Scientist: The target is ribonuclease VapC from Bacteria, and the binder is a 63-residue minibinder. These are the two sequences.
Target: MTRFPKSGSRDVALILDTNAISALSVQDDALLNILEPGAELCVTVVNAAEYFYGIQSSRKRTLLSRWFAEFLESVEILNLNREVFPFYHVIRTELRMAGTPIPANDLWTASLARLHGMKVVSRDLHFDRVKGLERVAW
Starting binder: MKSLEELMKEFEEEVSKIGKDQEEFKKISKKYLEKVAALGNPRDVLKMYLLQLKVGRKINKEQ

Computed backbone of the complex, before any changes:
């Protein structure tokens, strides 16, 4: 498939995936240095749920839960709805045809990123398999 | 030396004067991140950054 569905553009907004949320929670200097002052940050409901699940078994659960609640007040949470269906379909089809599947949570994140015209902040190289998606690493 | 709370209050006051100017918001945001970094506590830097995200979202919603 050579053509993506039309998407919105939010050039100044970034999606943090789960590993970026984790790095931010511990004040990772490299991550903080690449995040521009005045940028808008988003998380997907999928990555937010994944992070929430992951901290439940941490010995720092109470501290991280309080931080995460405050963090969520500062960012936009991107939900799933029917608008994402064409992007999910195109991306999944292209990855299948290329023989390079990615994990389901990454596929939802990539789909929302393409729907909204956003970049994904992540150390996960899987996003590099997605045509037309820019990954920002730290 | 000013406290984190004083710097956060000053940040909010400065950005309240610029309306919806994104370039000035970025400039002021950078200035206050540097001032807070000088306090020497990375937790303070993250707290200022989260405030800046919250304020930026409020400004963008009002557009």
């Amino acid at each position: 498939m050579t053509r993506f569905p039309k998407s919105g553009s939010r050039d100044v907004a970034l999606i943090l995936d789960t590993n970026a949320i984790s790095a931010l929670s511990v004040q990772d200097d490299a991550l903080l240095n690449i995040l521009e002052p005045g940028a808008e940050l988003c998380v997907t409901v999928v990555n937010a749920a994944e992070y929430f699940y992951g901290i439940q078994s941490s010995r720092k659960r109470t501290l991280l839960s309080r931080w995460f609640a405050e963090f969520l007040e500062s960012v936009e949470i991107l939900n799933l709805n029917r608008e994402v269906f064409p992007f999910y379909h195109v991306i999944r089809t292209e990855l299948r045809m290329a023989g390079t599947p990615i994990p389901a949570n990454d596929l939802w994140t990539a789909s929302l990123a393409r729907l909204h015209g956003m970049k994904v902040v992540s150390r996960d190289l899987h996003f590099d398999r997605v045509k037309g998606l820019e990954r920002v690493a730290w | 030396m000013k406290s984190l709370e004083e710097l956060m209050k000053e940040f909010e006051e400065e950005v309240s004067k610029i309306g919806k100017d994104q370039e000035e918001f970025k400039k002021i945001s950078k200035k206050y991140l540097e001032k807070v970094a000088a306090l020497g506590n990375p937790r303070d830097v993250l707290k200022m950054y989260l405030l800046q995200l919250k304020v930026g979202r409020k400004i963008n919603k009002e557009q």
Colleague: Every structure and every binding outcome here is computed; none is measured.

Scientist: The first mutation is K61R, near the end of the binder's third helix. What does it do?

Colleague: It makes next to no difference to predicted binding, so the parent sequence stays as it is. Neither the old lysine nor the new arginine holds a steady contact with the target. The swap also keeps the positive charge, which probably leaves little to change.

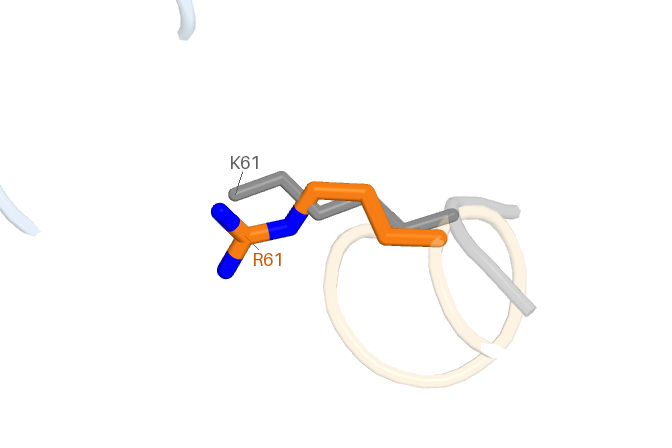
In each close-up the old side chain is gray, the new one orange and the target blue; here K61R is shown, with no target residue close enough to be drawn. In every panel, a dashed line is a polar contact in that particular model; some don't hold up in repeat predictions, and the text doesn't count them.

Scientist: Next is a triple variant, K26V/Y49T/L53I. K26 is on helix 2, the other two on helix 3. How does it fare?

Colleague: It is far less likely to bind, by the model, and the parent sequence is kept. In the parent, K26 forms a salt bridge with the target's E36, Y49 lies against L35 and L41, and L53 rests on L41 and S74. For the variant, the model finds no binding arrangement it trusts. Valine has no charge to offer E36, which may contribute, but the three mutations can't be separated.

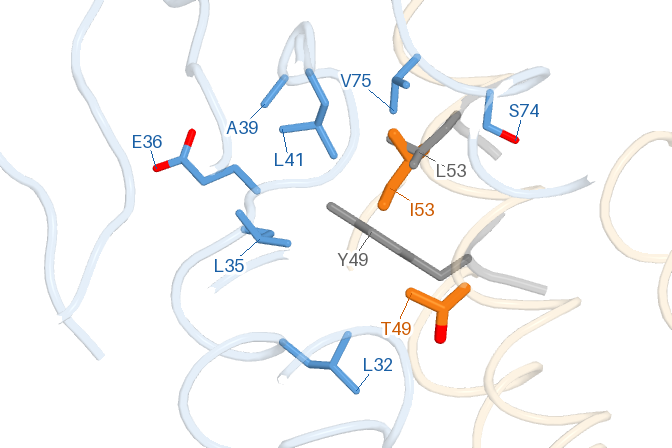
Close-up of Y49T and L53I, with the target's L32, L35, E36, A39, L41, S74 and V75.

Scientist: And K26V/Y49L/R57V, which touches two of those positions again and adds R57, further along helix 3?

Colleague: This one, too, is expected to reduce affinity severely, so it is not carried forward. The parent's R57 side chain hydrogen-bonds to the backbone of the target's E73 and also lies against V75. Valine can't make that hydrogen bond, a possible reason for the drop. Once more there is no trustworthy pose, and blame can't be assigned to any one mutation.

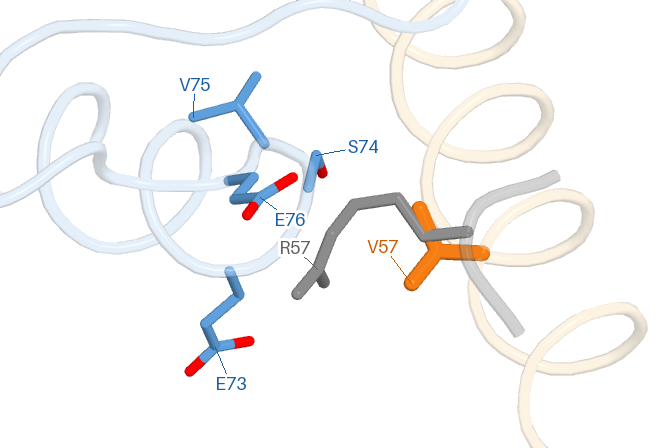
Close-up of R57V, with the variant laid onto the earlier design's pose, near the target's E73, S74, V75 and E76.

Scientist: What about P42S/G56N, at the start and toward the far end of helix 3?

Colleague: The pair is more likely to bind, by the model, and becomes the new parent sequence. P42 only touches the target's Q27. S42 keeps that contact and adds a hydrogen bond to D29. G56 has no steady contact, while the N56 side chain hydrogen-bonds to the backbone of G38. Y49 also gains a hydrogen bond to the backbone of E36. The likely benefit is polar side chains meeting polar partners, though the two mutations are not tested apart.

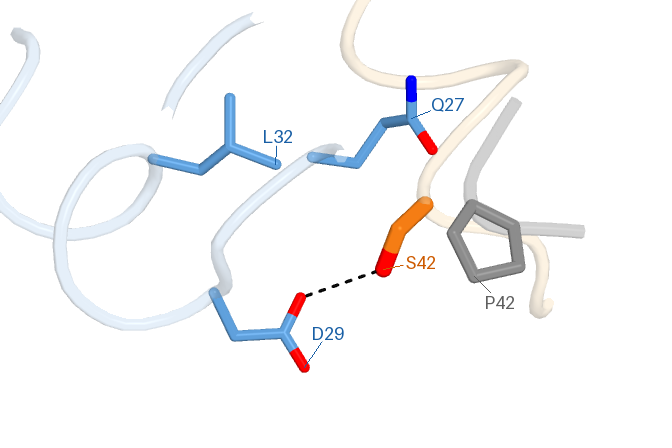
Close-up of P42S beside the target's Q27, D29 and L32.

Scientist: Now larger aromatics: F25W on helix 2 together with L50F on helix 3.

Colleague: Affinity is expected to fall sharply, and the parent sequence stands. F25 sits on the target's G38, whereas W25 makes only light contact with P37 and G38. F50 touches more than L50 did, reaching L24, W67, E70, F71 and S74, but the hydrogen bond from the backbone at position 50 to S74 disappears. R57 trades its contact with V75 for hydrogen bonds to the backbone of S74 and V75. The added bulk may disturb the fit, but the contacts alone don't account for so large a loss.

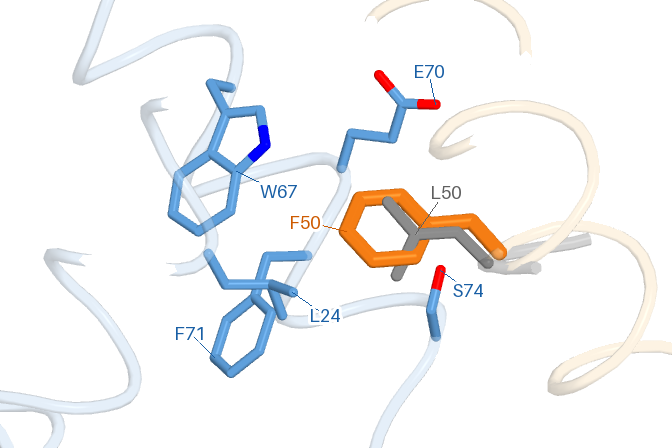
Close-up of L50F among the target's L24, W67, E70, F71 and S74.

Scientist: Y49F/R57W is next. One removes a hydroxyl, the other replaces a charged chain with a large ring system.

Colleague: By the model, this variant is much less likely to bind, and the parent sequence remains. Y49 was touching the target's L35 and L41 and hydrogen-bonding to the backbone of E36; R57 was resting on V75. No reliable pose emerges with F49 and W57. Tryptophan's rigid bulk may be hard to place where arginine lay, but the pairing leaves each mutation's share unknown.

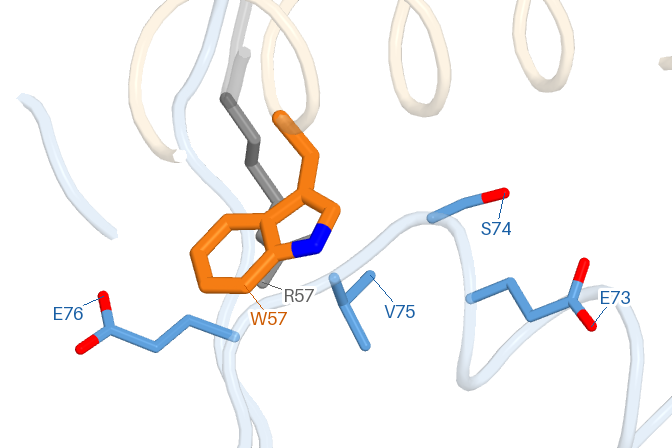
Close-up of R57W near the target's E73, S74, V75 and E76.

Scientist: What happens with L53R/N60D, both on helix 3?

Colleague: A steep loss of affinity is expected, and neither mutation is kept. L53 sits against the target's L41 and S74, and N60 hydrogen-bonds to E40. The variant has no dependable predicted pose. D60 would bring a negative charge toward the negative E40, a plausible problem, but R53 arrives at the same time and could matter as much.

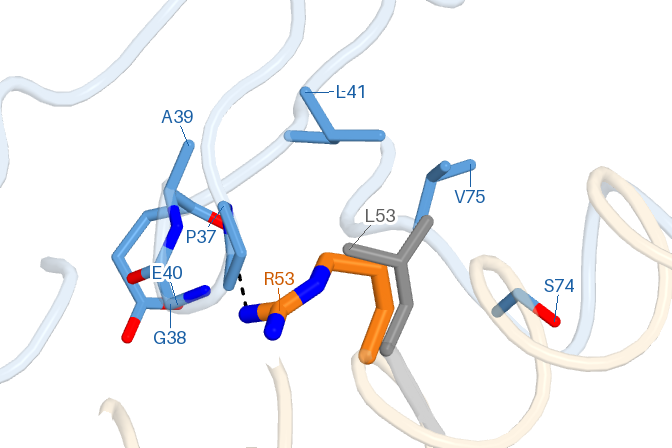
Close-up of L53R near the target's P37, G38, A39, E40, L41, S74 and V75.

Scientist: Position 53 again, this time as a tryptophan: R43Q/L53W.

Colleague: It is less likely to bind, by the model, so the parent sequence holds its place. Residue 43 grazes the target's Q27 before and after. W53 gathers many contacts, with L24, L32, L35, P37 and L41, plus a hydrogen bond to the backbone of E36. Its neighbors pay for this: S42 loses D29, and Y49 loses both L35 and its own hydrogen bond to E36, gaining only L32. The large side chain probably crowds them out.

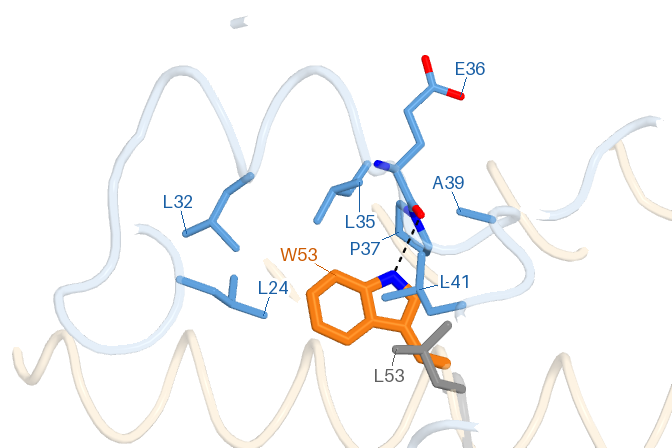
Close-up of L53W among the target's L24, L32, L35, E36, P37, A39 and L41.

Scientist: N60R comes alone. What does arginine do there?

Colleague: It is expected to enhance affinity, and R60 joins the parent sequence. N60 had a hydrogen bond to the target's E40; R60 lies against E40 and forms a salt bridge with it. Opposite charges are the likely reason, and since nothing else changes, the gain belongs to this mutation.

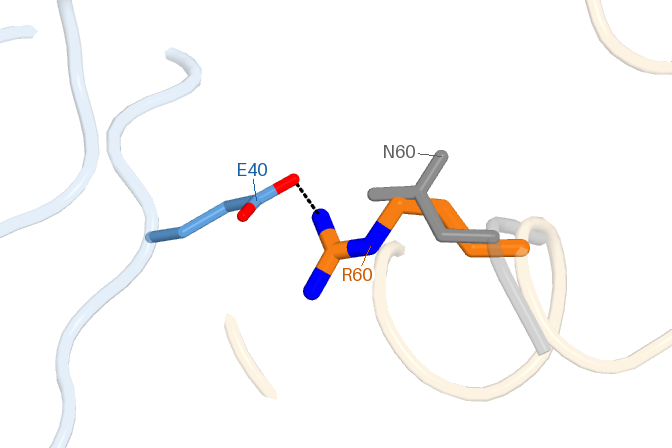
Close-up of N60R beside the target's E40.

Scientist: Back on helix 2, K26V/S29G removes a charge and a hydroxyl.

Colleague: Predicted binding barely moves, and the parent sequence is unchanged. In this parent, K26 no longer pairs with E36; it only brushes the target's P37, and S29 only brushes P37 and G38. V26 and G29 touch the same area just as lightly. F25 picks up P37, S42 picks up Q27 and Y49 picks up E36. With such faint contacts at the start, there is probably little to lose.

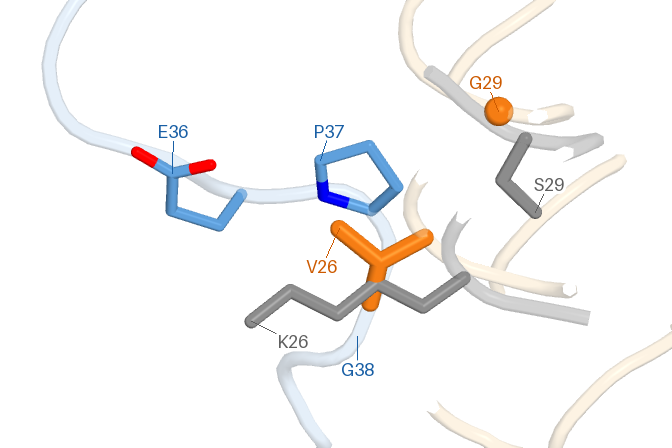
Close-up of K26V and S29G near the target's E36, P37 and G38.

Scientist: How about S42L/R60Y, at two positions that already carry new residues?

Colleague: It is far less likely to bind, by the model, and S42 and R60 stay. S42 hydrogen-bonds to the target's D29, and R60 holds its salt bridge with E40. Leucine can't hydrogen-bond through its side chain and tyrosine lacks arginine's positive charge, so both acidic residues may lose their partners. The model gives no convincing pose, and the two effects can't be told apart.

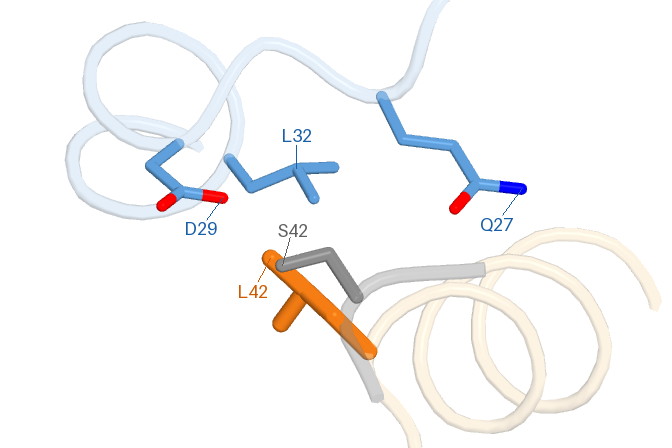
Close-up of S42L near the target's Q27, D29 and L32.

Scientist: Then a triple on helix 3, L50M/K54L/R57Q.

Colleague: Little changes in the predicted binding, and the parent sequence stays. M50 touches the target's W67, E70 and F71 and keeps the backbone hydrogen bond to S74. K54 rested on S74, while L54 only skims E73 and S74. R57 lay on V75, and Q57 instead hydrogen-bonds to the backbone of S74 and V75. Contacts gained and lost may roughly cancel.

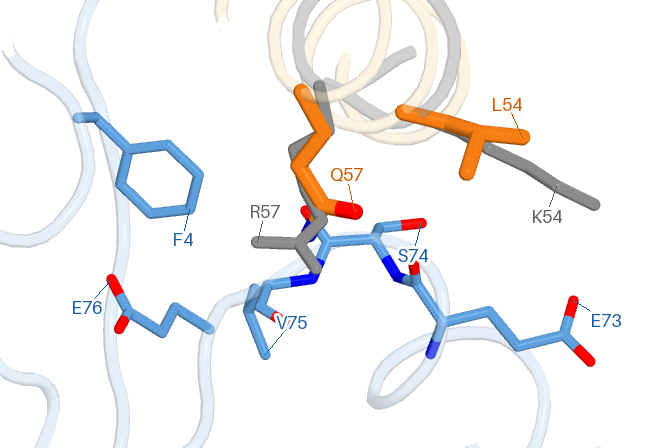
Close-up of K54L and R57Q with the target's F4, E73, S74, V75 and E76.

Scientist: K30Y puts an aromatic ring on helix 2. Does that matter?

Colleague: Hardly, according to the model, so K30 remains. Lysine and tyrosine both rest on the target's P37, which may be why the outcome is flat. Small new contacts appear elsewhere, K26 with G38, S42 with Q27 and Y49 with E36, without a noticeable benefit.

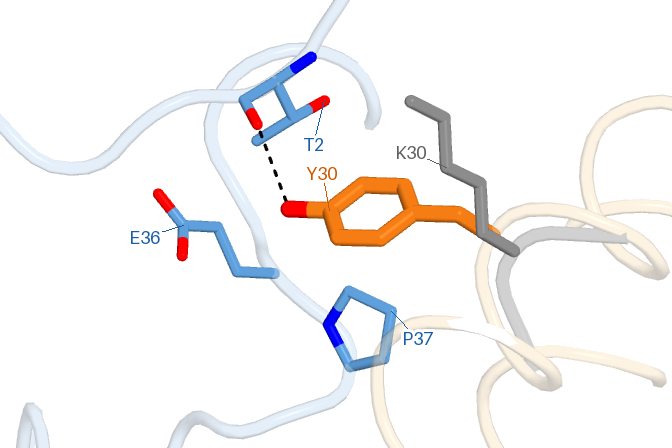
Close-up of K30Y near the target's T2, E36 and P37.

Scientist: A37K/R57K/K61R shuffles basic residues and returns to position 61.

Colleague: This variant is more likely to bind, by the model, and becomes the parent sequence. K37 has no steady contact, and neither did A37. K57 hydrogen-bonds to the backbone of the target's E73 and V75 and lies against V75 and E76, where R57 only met V75. R61 now forms a salt bridge with E76. Opposite charges meeting there could help, but K61R did nothing noticeable alone in the starting design, and this trial doesn't isolate it.

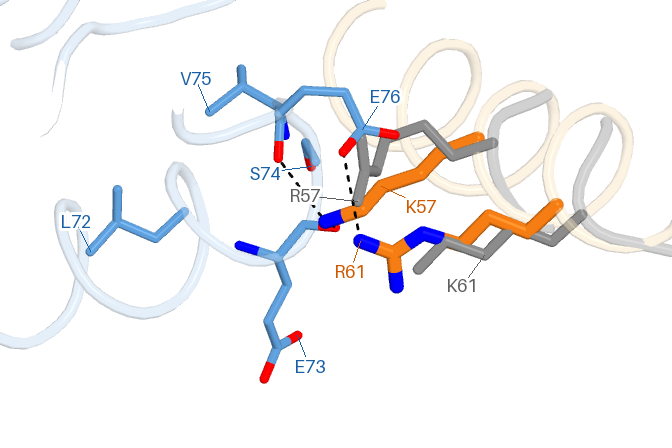
Close-up of R57K and K61R near the target's L72, E73, S74, V75 and E76.

Scientist: Y49L/L53A shrinks two neighbors on helix 3. What is the result?

Colleague: Affinity is expected to improve, and both mutations enter the parent sequence. Y49 touched the target's L35 and L41 and hydrogen-bonded to the backbone of E36; L49 gives up that bond and settles on L32 and L35. A53 keeps L41 but leaves S74. Around them, S29 meets P37, V45 meets L32, and the Q52 side chain hydrogen-bonds to the backbone of G38. Smaller side chains may let the neighbors come closer, although the pair is only tested together.

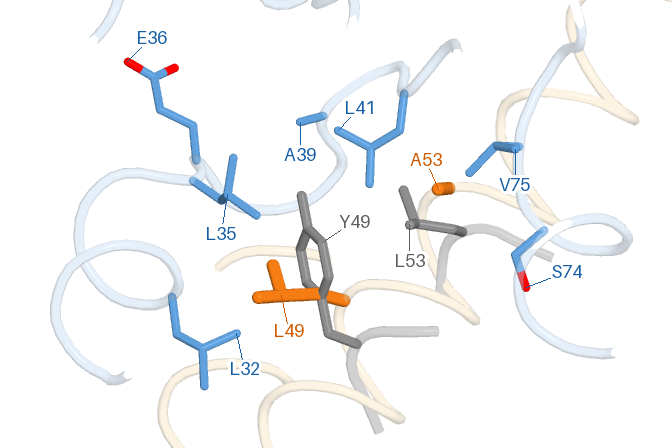
Close-up of Y49L and L53A among the target's L32, L35, E36, A39, L41, S74 and V75.

Scientist: And K30V/A53H, which makes position 53 larger and polar?

Colleague: It is less likely to bind, by the model, and the parent sequence is retained. V30 loses the contact K30 had with the target's P37. H53 gains hydrogen bonds to the backbone of E36 and A39 and touches P37 and L41. Yet L49 loses L32, and K54 loses a backbone-to-backbone hydrogen bond with S74. The bulkier histidine may push its surroundings out of place, though K30V could share the blame.

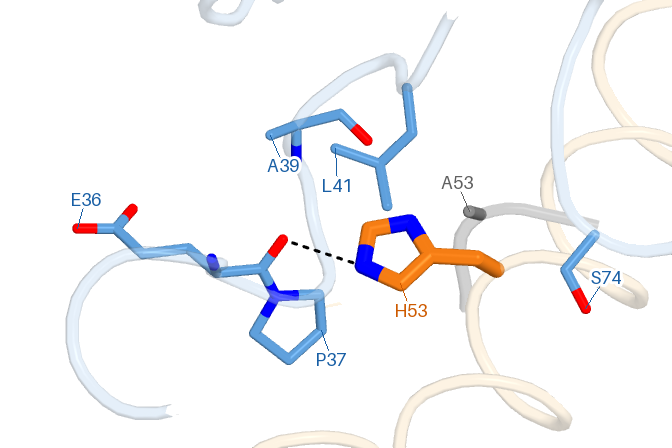
Close-up of A53H near the target's E36, P37, A39, L41 and S74.

Scientist: Finally, L49A/K54D?

Colleague: It is expected to reduce affinity, so L49 and K54 stay. A49 has no steady contact, where L49 held the target's L32 and L35; alanine is probably too short to reach them. D54 keeps both of K54's contacts with S74. Elsewhere, the backbone hydrogen bond from L50 to S74, the contact between K57 and V75, and the salt bridge between R61 and E76 all vanish. How much each mutation contributes is unclear.

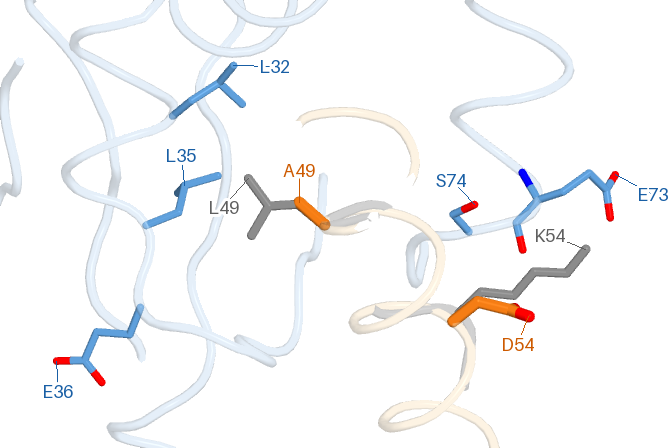
Close-up of L49A and K54D near the target's L32, L35, E36, E73 and S74.

Scientist: Which sequence comes out on top, and how does it compare with the start?

Colleague: The best is the parent sequence that gained Y49L/L53A. By the model it is far more likely to bind than the start, and its predicted pose is confident. It carries A37K, P42S, Y49L, L53A, G56N, R57K, N60R and K61R.
Best binder: MKSLEELMKEFEEEVSKIGKDQEEFKKISKKYLEKVKALGNSRDVLKMLLLQAKVNKKIRREQ

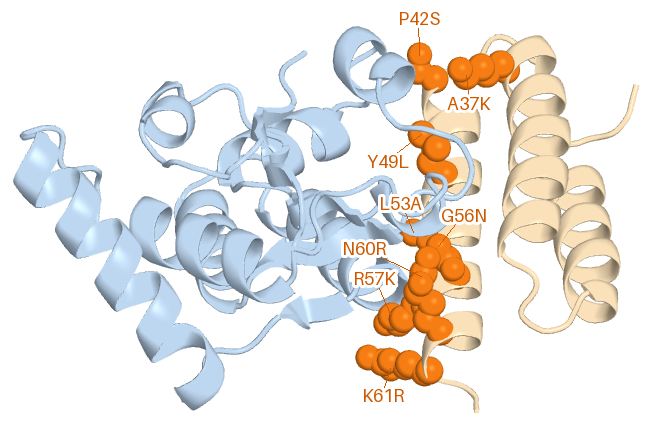
The whole final complex, with the target in pale blue, the binder in pale orange and the side chains that differ from the start as orange spheres.

Scientist: So what does this target want from a binder?

Colleague: Mostly a well-fitted third helix. At its center the predictions favor modest greasy side chains: L46, L49 and L50 against the target's L24, L32, L35 and F71, with a small A53 beside L41. Tyrosine at 49 also works in earlier parents, and methionine at 50 is tolerated. Bulk at 53 looks risky, since tryptophan and histidine both gain contacts yet rank worse, each alongside another mutation.

Around that center, polar and charged partners matter. Arginine at 60, facing E40, is the clearest lesson because it is tested alone; aspartate and tyrosine there appear only in failing combinations. S42 facing D29 and N56 reaching the backbone of G38 are favored as a pair. Near E73, V75 and E76, position 57 accepts arginine, glutamine or lysine, whereas valine and tryptophan occur only in variants that do much worse. R61 can pair with E76, but its own value is unproven.

Helix 2 places F25, S29, K30 and L33 around P37 and G38. This edge seems more forgiving: K30Y and K26V/S29G change little, though F25W and K30V both appear in losing pairs. Overall, the predictions favor matching charge and size to the local surface over simply adding contacts.